The target was a RatA family toxin of a type II toxin-antitoxin system from Pseudomonadota.

Target sequence: MIVLDRSALVAHSAHEMYALVADVESYPQFLPWCDRAVVSVREPGRTVATLHINFRGLRKEFTTENLNRPEARIDMKLVSGPFRSLEGSWAFTPLSENTCKVELTLRYQYASRLVEKIAGPAFHGITDSFVDAFVRRADEKFGSA

Starting minibinder: LRRLRQEDVKVKFMKIMEIKGEPHFQLRVTVDLPGYRAIWEHAVPADLSSPEQIAEIPVDESAYLVVKVRRKPDGSYEAVGKLRHYQ

Here is the predicted structure of the unmutated complex.
Amino acid sequence: MIVLDRSALVAHSAHEMYALVADVESYPQFLPWCDRAVVSVREPGRTVATLHINFRGLRKEFTTENLNRPEARIDMKLVSGPFRSLEGSWAFTPLSENTCKVELTLRYQYASRLVEKIAGPAFHGITDSFVDAFVRRADEKFGSA
Amino acid sequence: LRRLRQEDVKVKFMKIMEIKGEPHFQLRVTVDLPGYRAIWEHAVPADLSSPEQIAEIPVDESAYLVVKVRRKPDGSYEAVGKLRHYQ
Repeated sequence: MIVLDRSALVAHSAHEMYALVADVESYPQFLPWCDRAVVSVREPGRTVATLHINFRGLRKEFTTENLNRPEARIDMKLVSGPFRSLEGSWAFTPLSENTCKVELTLRYQYASRLVEKIAGPAFHGITDSFVDAFVRRADEKFGSA
Repeated sequence: LRRLRQEDVKVKFMKIMEIKGEPHFQLRVTVDLPGYRAIWEHAVPADLSSPEQIAEIPVDESAYLVVKVRRKPDGSYEAVGKLRHYQ
């Protein structure tokens, strides 16, 4: 079991940051490792989405079920991918009208030691930069504060 | 997870940010252990008239950092942290 905890203090509102993270179909526009994002199920409060990853030539895809609470959190559970298990959550906590704390927690196990050896460095790099990429996108879209 | 050691934990000054009109130091704390990675950001109220201030930042249930934030001669800031354990 691998655990990643990430939090960031962001000069954008919780509403803005939630909207960016929840808009999975826009991910290829600003995540350089994301080739394609496809939403196969869209229901009130529930999204099933597949991300097609290309990190330094390593191509993988994974599908998650996302439970969305607007402007507050997104809970993610693996449907399919190169993991034995993957769960995660985003939380968005207002600090003021134009600042928030964004938290990402991931808990996962790779499908095998071989998958960990091959895909682990790439996923480590992606998860290290994931939150910062959304902050940069928010600056582009809503302006720096 | 095992008891944290000083070398497992790092702190870095990121920038000054305003929250509700008040300046804060944005500090990033990194923990890196086998099977566990954390990168947290903390807002510490900043006294910009002071060349140096001290803050305590929780890391986990058993440990915290005593962080000194200093203004360097070029006007930028740096942060140095010393790990302490609760008792």

All structures and effects described here were computed, and none was confirmed by experiment.

## Trial 1: position 26

Valine in place of the binder's Gln26 was predicted to be advantageous. This second-strand position traded a hydrogen bond to the backbone of target Leu9 for packing against that residue, a plausible fit for a small nonpolar side chain. Binder Lys15 now bonded to that backbone, and binder Met17 gained packing against target Val10 and Ala11. The variant became the parent for the next replacement.

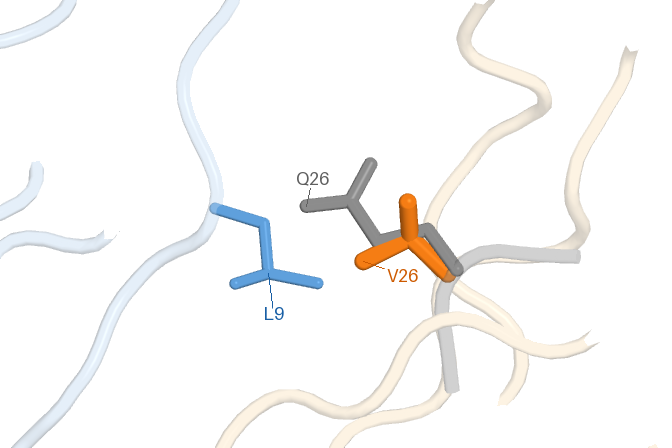
Valine (orange) in place of Gln26 (gray), with target Leu9 (blue). In every panel, a dashed line is a polar contact in that particular model; some don't hold up in repeat predictions, and the text doesn't count them.

## Trial 2: position 32

With arginine in place of Asp32, the design was expected to be a stronger binder and became the parent. The second-strand aspartate had made no steady contact, whereas arginine grazed target His124 and Asp128, and binder Arg37 regained a hydrogen bond to target Thr127. A positive charge probably suited the neighborhood of the target's aspartate better.

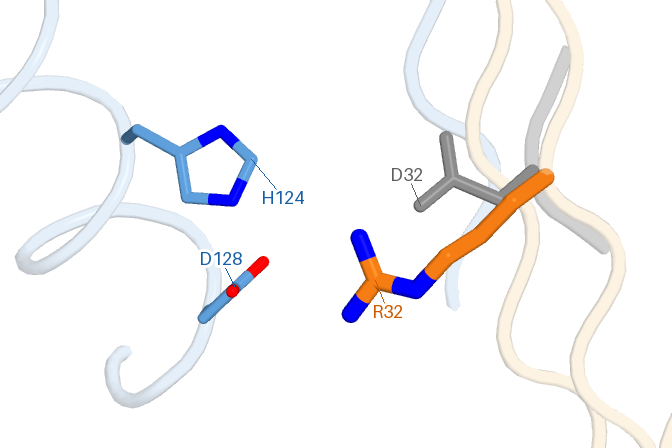
Arginine in place of Asp32, with target His124 and Asp128.

## Trial 3: position 28

Threonine in place of Arg28 made the design far less likely to bind, by the model. From the second strand, arginine had formed a salt bridge with target Asp132, despite lying near the positive target Arg6. The short, neutral threonine kept no lasting contact, suggesting that the bridge outweighed the repulsion. Arg28 stayed.

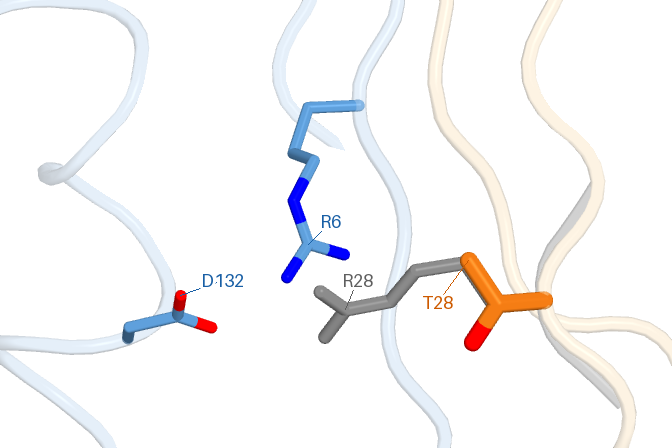
Threonine in place of Arg28, with target Arg6 and Asp132.

## Trial 4: positions 38 and 40

Lysine in place of Ala38 and leucine in place of Trp40 were together predicted to be advantageous. Both lay in the third strand, which paired backbone to backbone with the target. Lysine, like alanine, only brushed target Asp5, while leucine settled against target Asp5 and Arg6, where tryptophan had made little contact. Binder Arg37 gained hydrogen bonds to target Tyr108 and the His124 backbone, although binder Tyr36 lost its hold on target Asp5. Both replacements entered the parent, and neither could be credited alone.

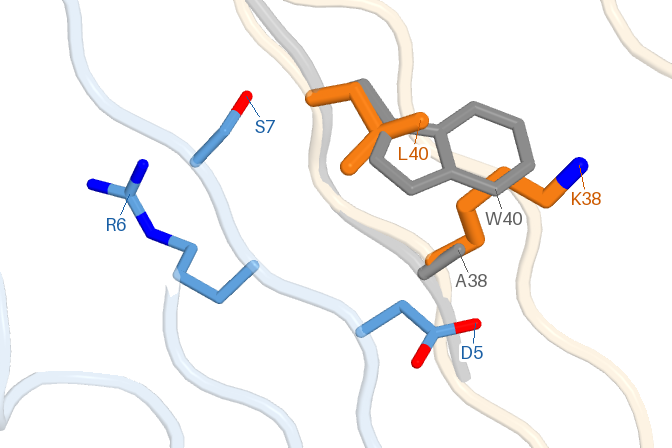
Leucine in place of Trp40 and lysine in place of Ala38, with target Asp5, Arg6 and Ser7.

## Trial 5: position 41

Aspartate in place of Glu41 was predicted to be tolerated, with no clear change. The shorter third-strand acid lost the salt bridge to target Arg6 but kept the hydrogen bond to the target's Leu9 backbone, so the bridge appeared dispensable. The parent kept glutamate.

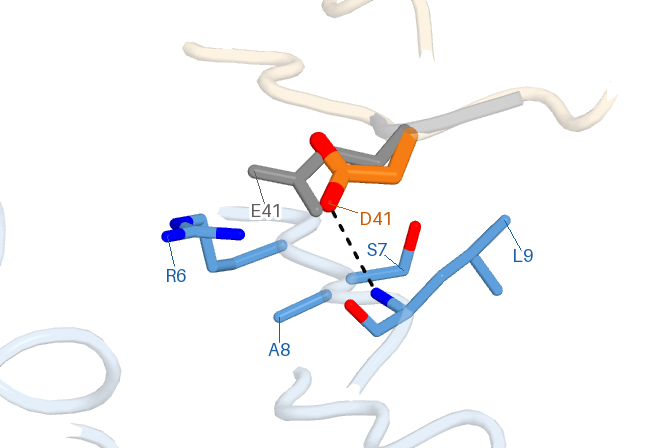
Aspartate in place of Glu41, with target Arg6, Ser7, Ala8 and Leu9.

## Trial 6: position 20

Methionine in place of Lys20 left the design about as likely to bind, by the model, and was not adopted. Either side chain only skimmed target Leu95 and Ser96 from this loop, so the charge seemed to matter little.

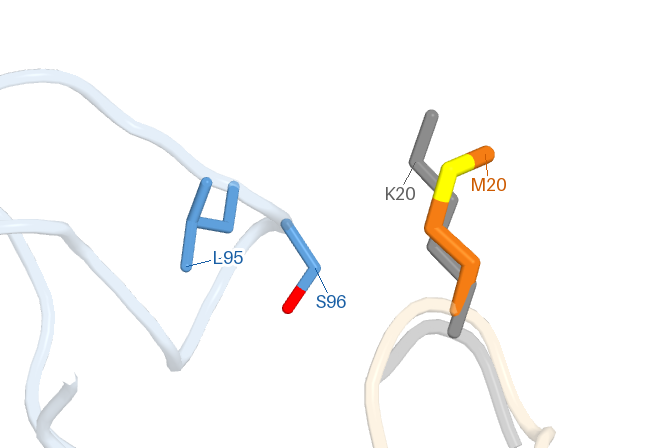
Methionine in place of Lys20, with target Leu95 and Ser96.

## Trial 7: positions 37 and 41

Isoleucine in place of Arg37, combined with arginine in place of Glu41, was predicted to be severely damaging. The variant could not be placed reliably on the target and was dropped. In the parent's third strand, Arg37 had formed a salt bridge with target Asp128 and hydrogen bonds with target Tyr108, Thr127 and the His124 backbone. An isoleucine side chain could supply none of these, and Arg41 reversed a charge beside target Arg6. Either replacement might have been responsible.

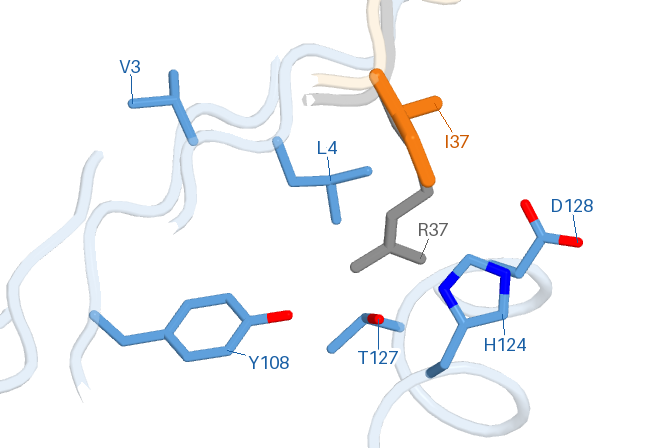
Isoleucine in place of Arg37, with target Val3, Leu4, Tyr108, His124, Thr127 and Asp128.

## Trial 8: position 41

With threonine in place of Glu41, a much weaker binder was expected, and the parent stood. Threonine bonded to the backbone of target Ser7 but lost the links to target Arg6 and the Leu9 backbone. Binder Lys15 also let go of that backbone. Set beside the aspartate result, this pointed to the bonds at target Leu9 as the important loss.

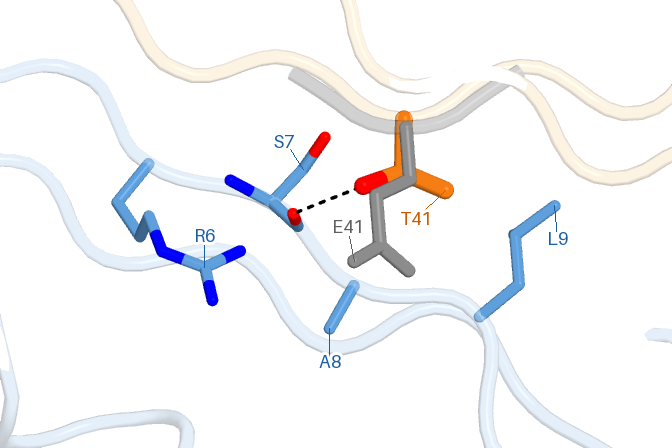
Threonine in place of Glu41, with target Arg6, Ser7, Ala8 and Leu9.

## Trial 9: position 20

Leucine in place of Lys20 was predicted to be tolerated, without benefit. It rested against target Ser96 more fully than lysine had, but a small polar partner probably offered little to a hydrophobic side chain. Lysine remained.

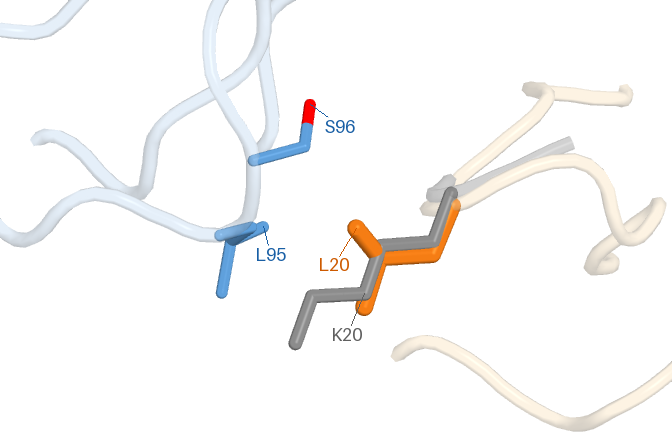
Leucine in place of Lys20, with target Leu95 and Ser96.

## Trial 10: position 38

Arginine in place of Lys38 left the design about as likely to bind as the parent, by the model. A glancing contact with target Asp5 became packing and a salt bridge, so the contacts did not explain the lack of gain. The replacement was not kept.

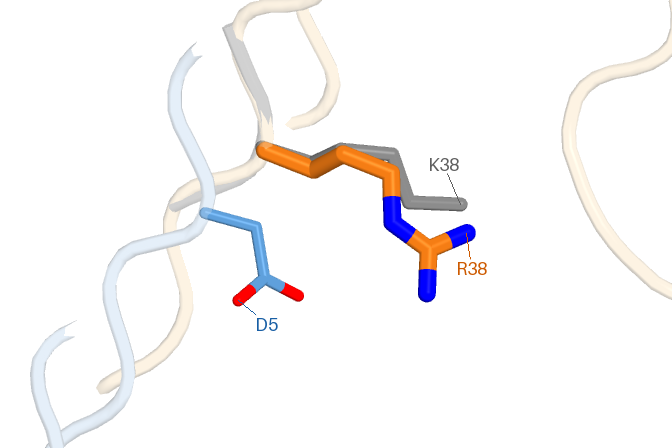
Arginine in place of Lys38, with target Asp5.

## Trial 11: position 41

Tyrosine in place of Glu41 was predicted to be highly damaging and was set aside. It lay against target Ala8 and Leu9, but the salt bridge to target Arg6 disappeared, as did the bonds from binder positions 41 and 15 to the target's Leu9 backbone. Aromatic packing apparently could not stand in for the acid.

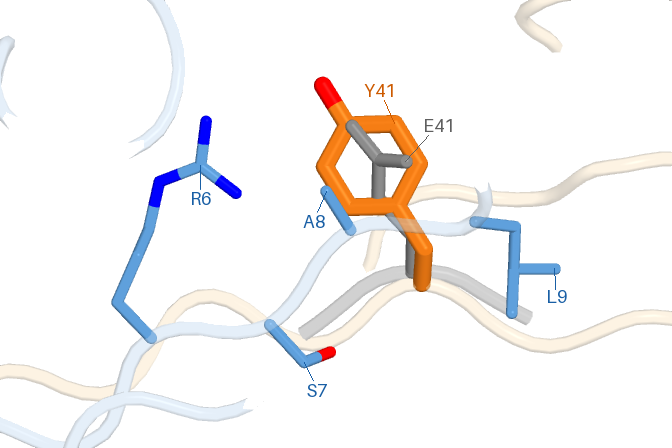
Tyrosine in place of Glu41, with target Arg6, Ser7, Ala8 and Leu9.

## Trial 12: positions 32 and 39

Proline in place of Arg32 and glycine in place of Ile39 made binding far less likely, by the model. No trustworthy arrangement of the complex emerged, and neither was kept. Binder Arg32 had formed a salt bridge with target Asp128, while binder Ile39 had paired with the backbone of target Asp5 and Ser7 and leaned on target Arg6. Proline and glycine both tend to destabilize strands, so either could have disturbed the sheet.

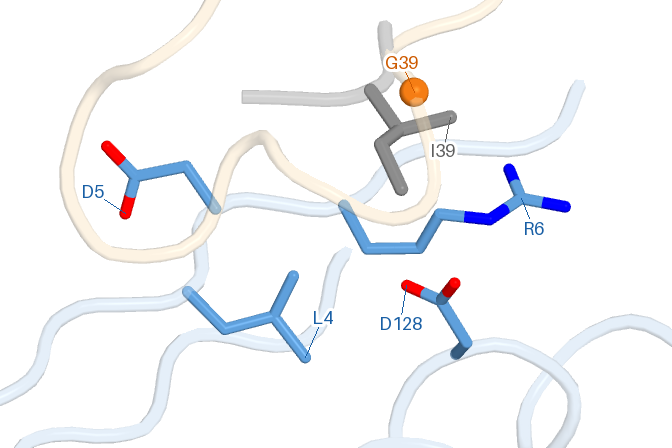
Glycine in place of Ile39, laid onto the parent's pose, with target Leu4, Asp5, Arg6 and Asp128.

## Trial 13: position 41

The design with methionine in place of Glu41 was expected to be a far weaker binder. Methionine packed along target Ser7, Ala8 and Leu9 but made neither of the carboxylate's polar contacts. Binder Lys15 again lost its hydrogen bond, and binder Arg28 lost its bridge to target Asp132. Similar length seemed insufficient, and glutamate stayed.

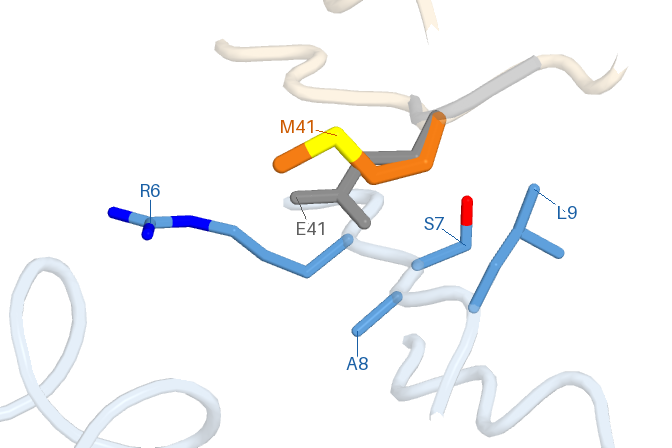
Methionine in place of Glu41, with target Arg6, Ser7, Ala8 and Leu9.

## Trial 14: position 17

Tyrosine in place of Met17 was predicted to be damaging. This first-strand position still packed against target Leu9, Val10 and Ala11, and even added a hydrogen bond to the target's Ala11 backbone. The contacts did not account for the decline, and the parent kept methionine.

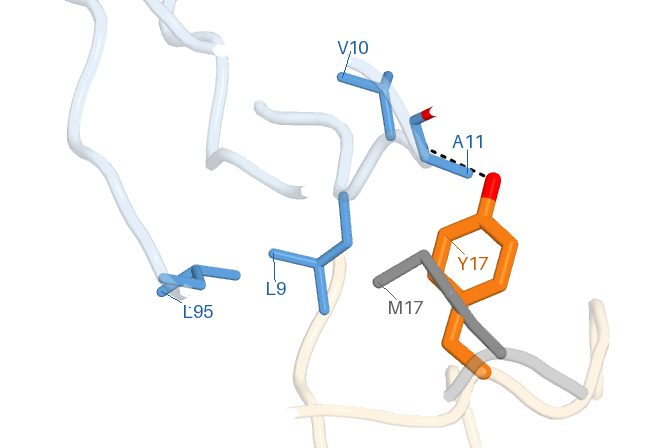
Tyrosine in place of Met17, with target Leu9, Val10, Ala11 and Leu95.

## Trial 15: positions 17 and 36

With glutamate in place of Met17 and tryptophan in place of Tyr36, the design was expected to be a much weaker binder. Tryptophan preserved the packing against target Val3, whereas glutamate kept target Ala11 but lost Leu9 and Val10. Binder Arg32 and Arg37 also lost polar contacts. A charge may have suited the nonpolar patch poorly, but the replacements were not tested separately. Both were discarded.

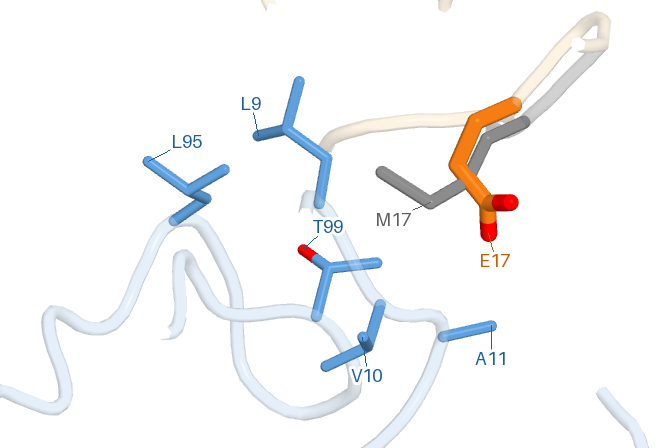
Glutamate in place of Met17, with target Leu9, Val10, Ala11, Leu95 and Thr99.

## Trial 16: position 36

Phenylalanine in place of Tyr36 was predicted to be tolerated, with little effect. Both rings packed against target Val3 from the third strand, suggesting that the hydroxyl was unnecessary in this parent. Tyrosine was retained.

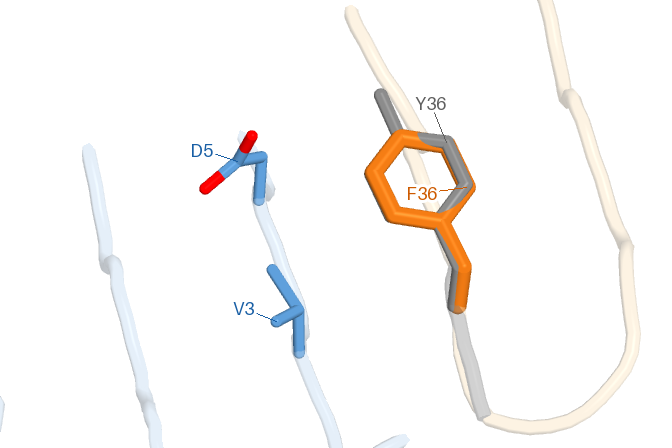
Phenylalanine in place of Tyr36, with target Val3 and Asp5.

## Trial 17: position 41

Leucine in place of Glu41 left the design much less likely to bind, by the model, and was rejected. It touched target Ala8 and Leu9 but, like methionine, lost the acid's polar contacts and those of binder Lys15 and Arg28. Hydrophobic contact again seemed a poor substitute.

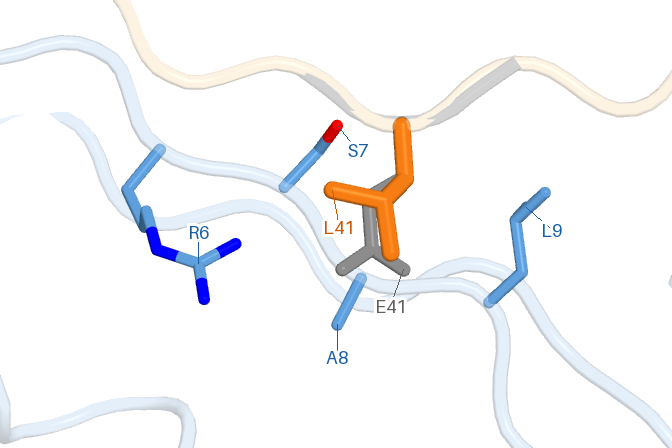
Leucine in place of Glu41, with target Arg6, Ser7, Ala8 and Leu9.

## Trial 18: position 18

With aspartate in place of Glu18, the design was expected to bind about as strongly as the parent. Both acids scarcely reached target Thr99 from the first strand, so shortening the side chain probably had little to disrupt. The parent was unchanged.

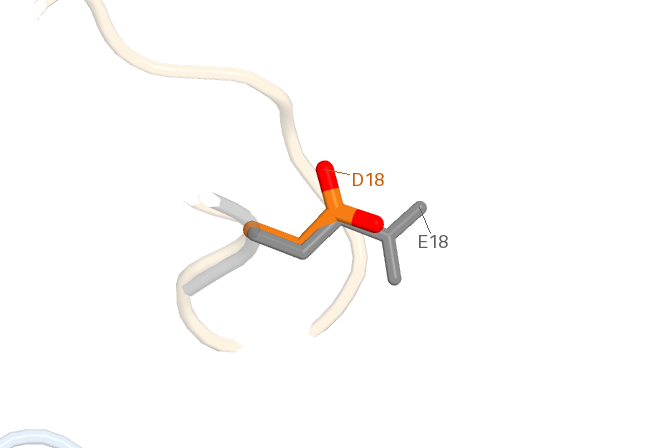
Aspartate in place of the binder's Glu18.

## The resulting design

The best design overall came from trial 4, carried Val26, Arg32, Lys38 and Leu40, and was expected to be a far stronger binder than the start.

Its sequence: LRRLRQEDVKVKFMKIMEIKGEPHFVLRVTVRLPGYRKILEHAVPADLSSPEQIAEIPVDESAYLVVKVRRKPDGSYEAVGKLRHYQ

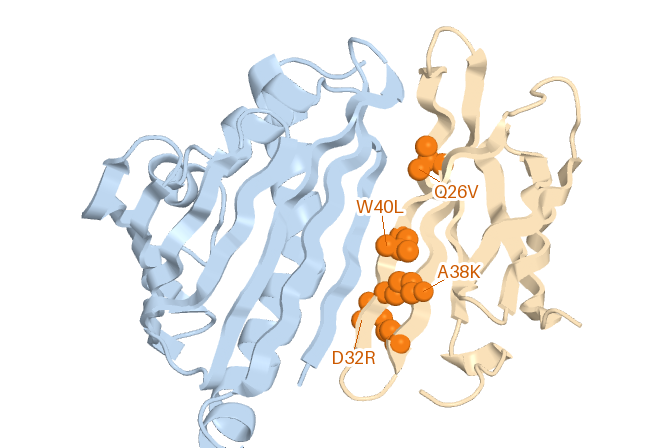
The whole final complex, with the target pale blue, the binder pale orange and the side chains that differ from the start as orange spheres.

The predictions favored a binder whose third strand paired with the target backbone from Val3 to Ser7, with Arg37 and Ile39 at its center. They also favored arginines facing the target's helical acids: binder Arg28 toward Asp132, and binder Arg32 and Arg37 toward Asp128. The clearest preference was for glutamate or aspartate at binder position 41, both of which bonded to the target's Leu9 backbone.

Nonpolar contact was favored from binder Met17 and Val26 around target Leu9, and either tyrosine or phenylalanine served at binder position 36. Binder Leu40 was favored jointly with Lys38, while positions 18, 20 and 38 were indifferent to the single replacements tried.

The predictions argued against uncharged residues at binder position 41, threonine at 28 and tyrosine at 17. On the evidence of paired replacements only, they also disfavored Ile37 with Arg41, Glu17 with Trp36, and the strand-breaking combination of Pro32 and Gly39.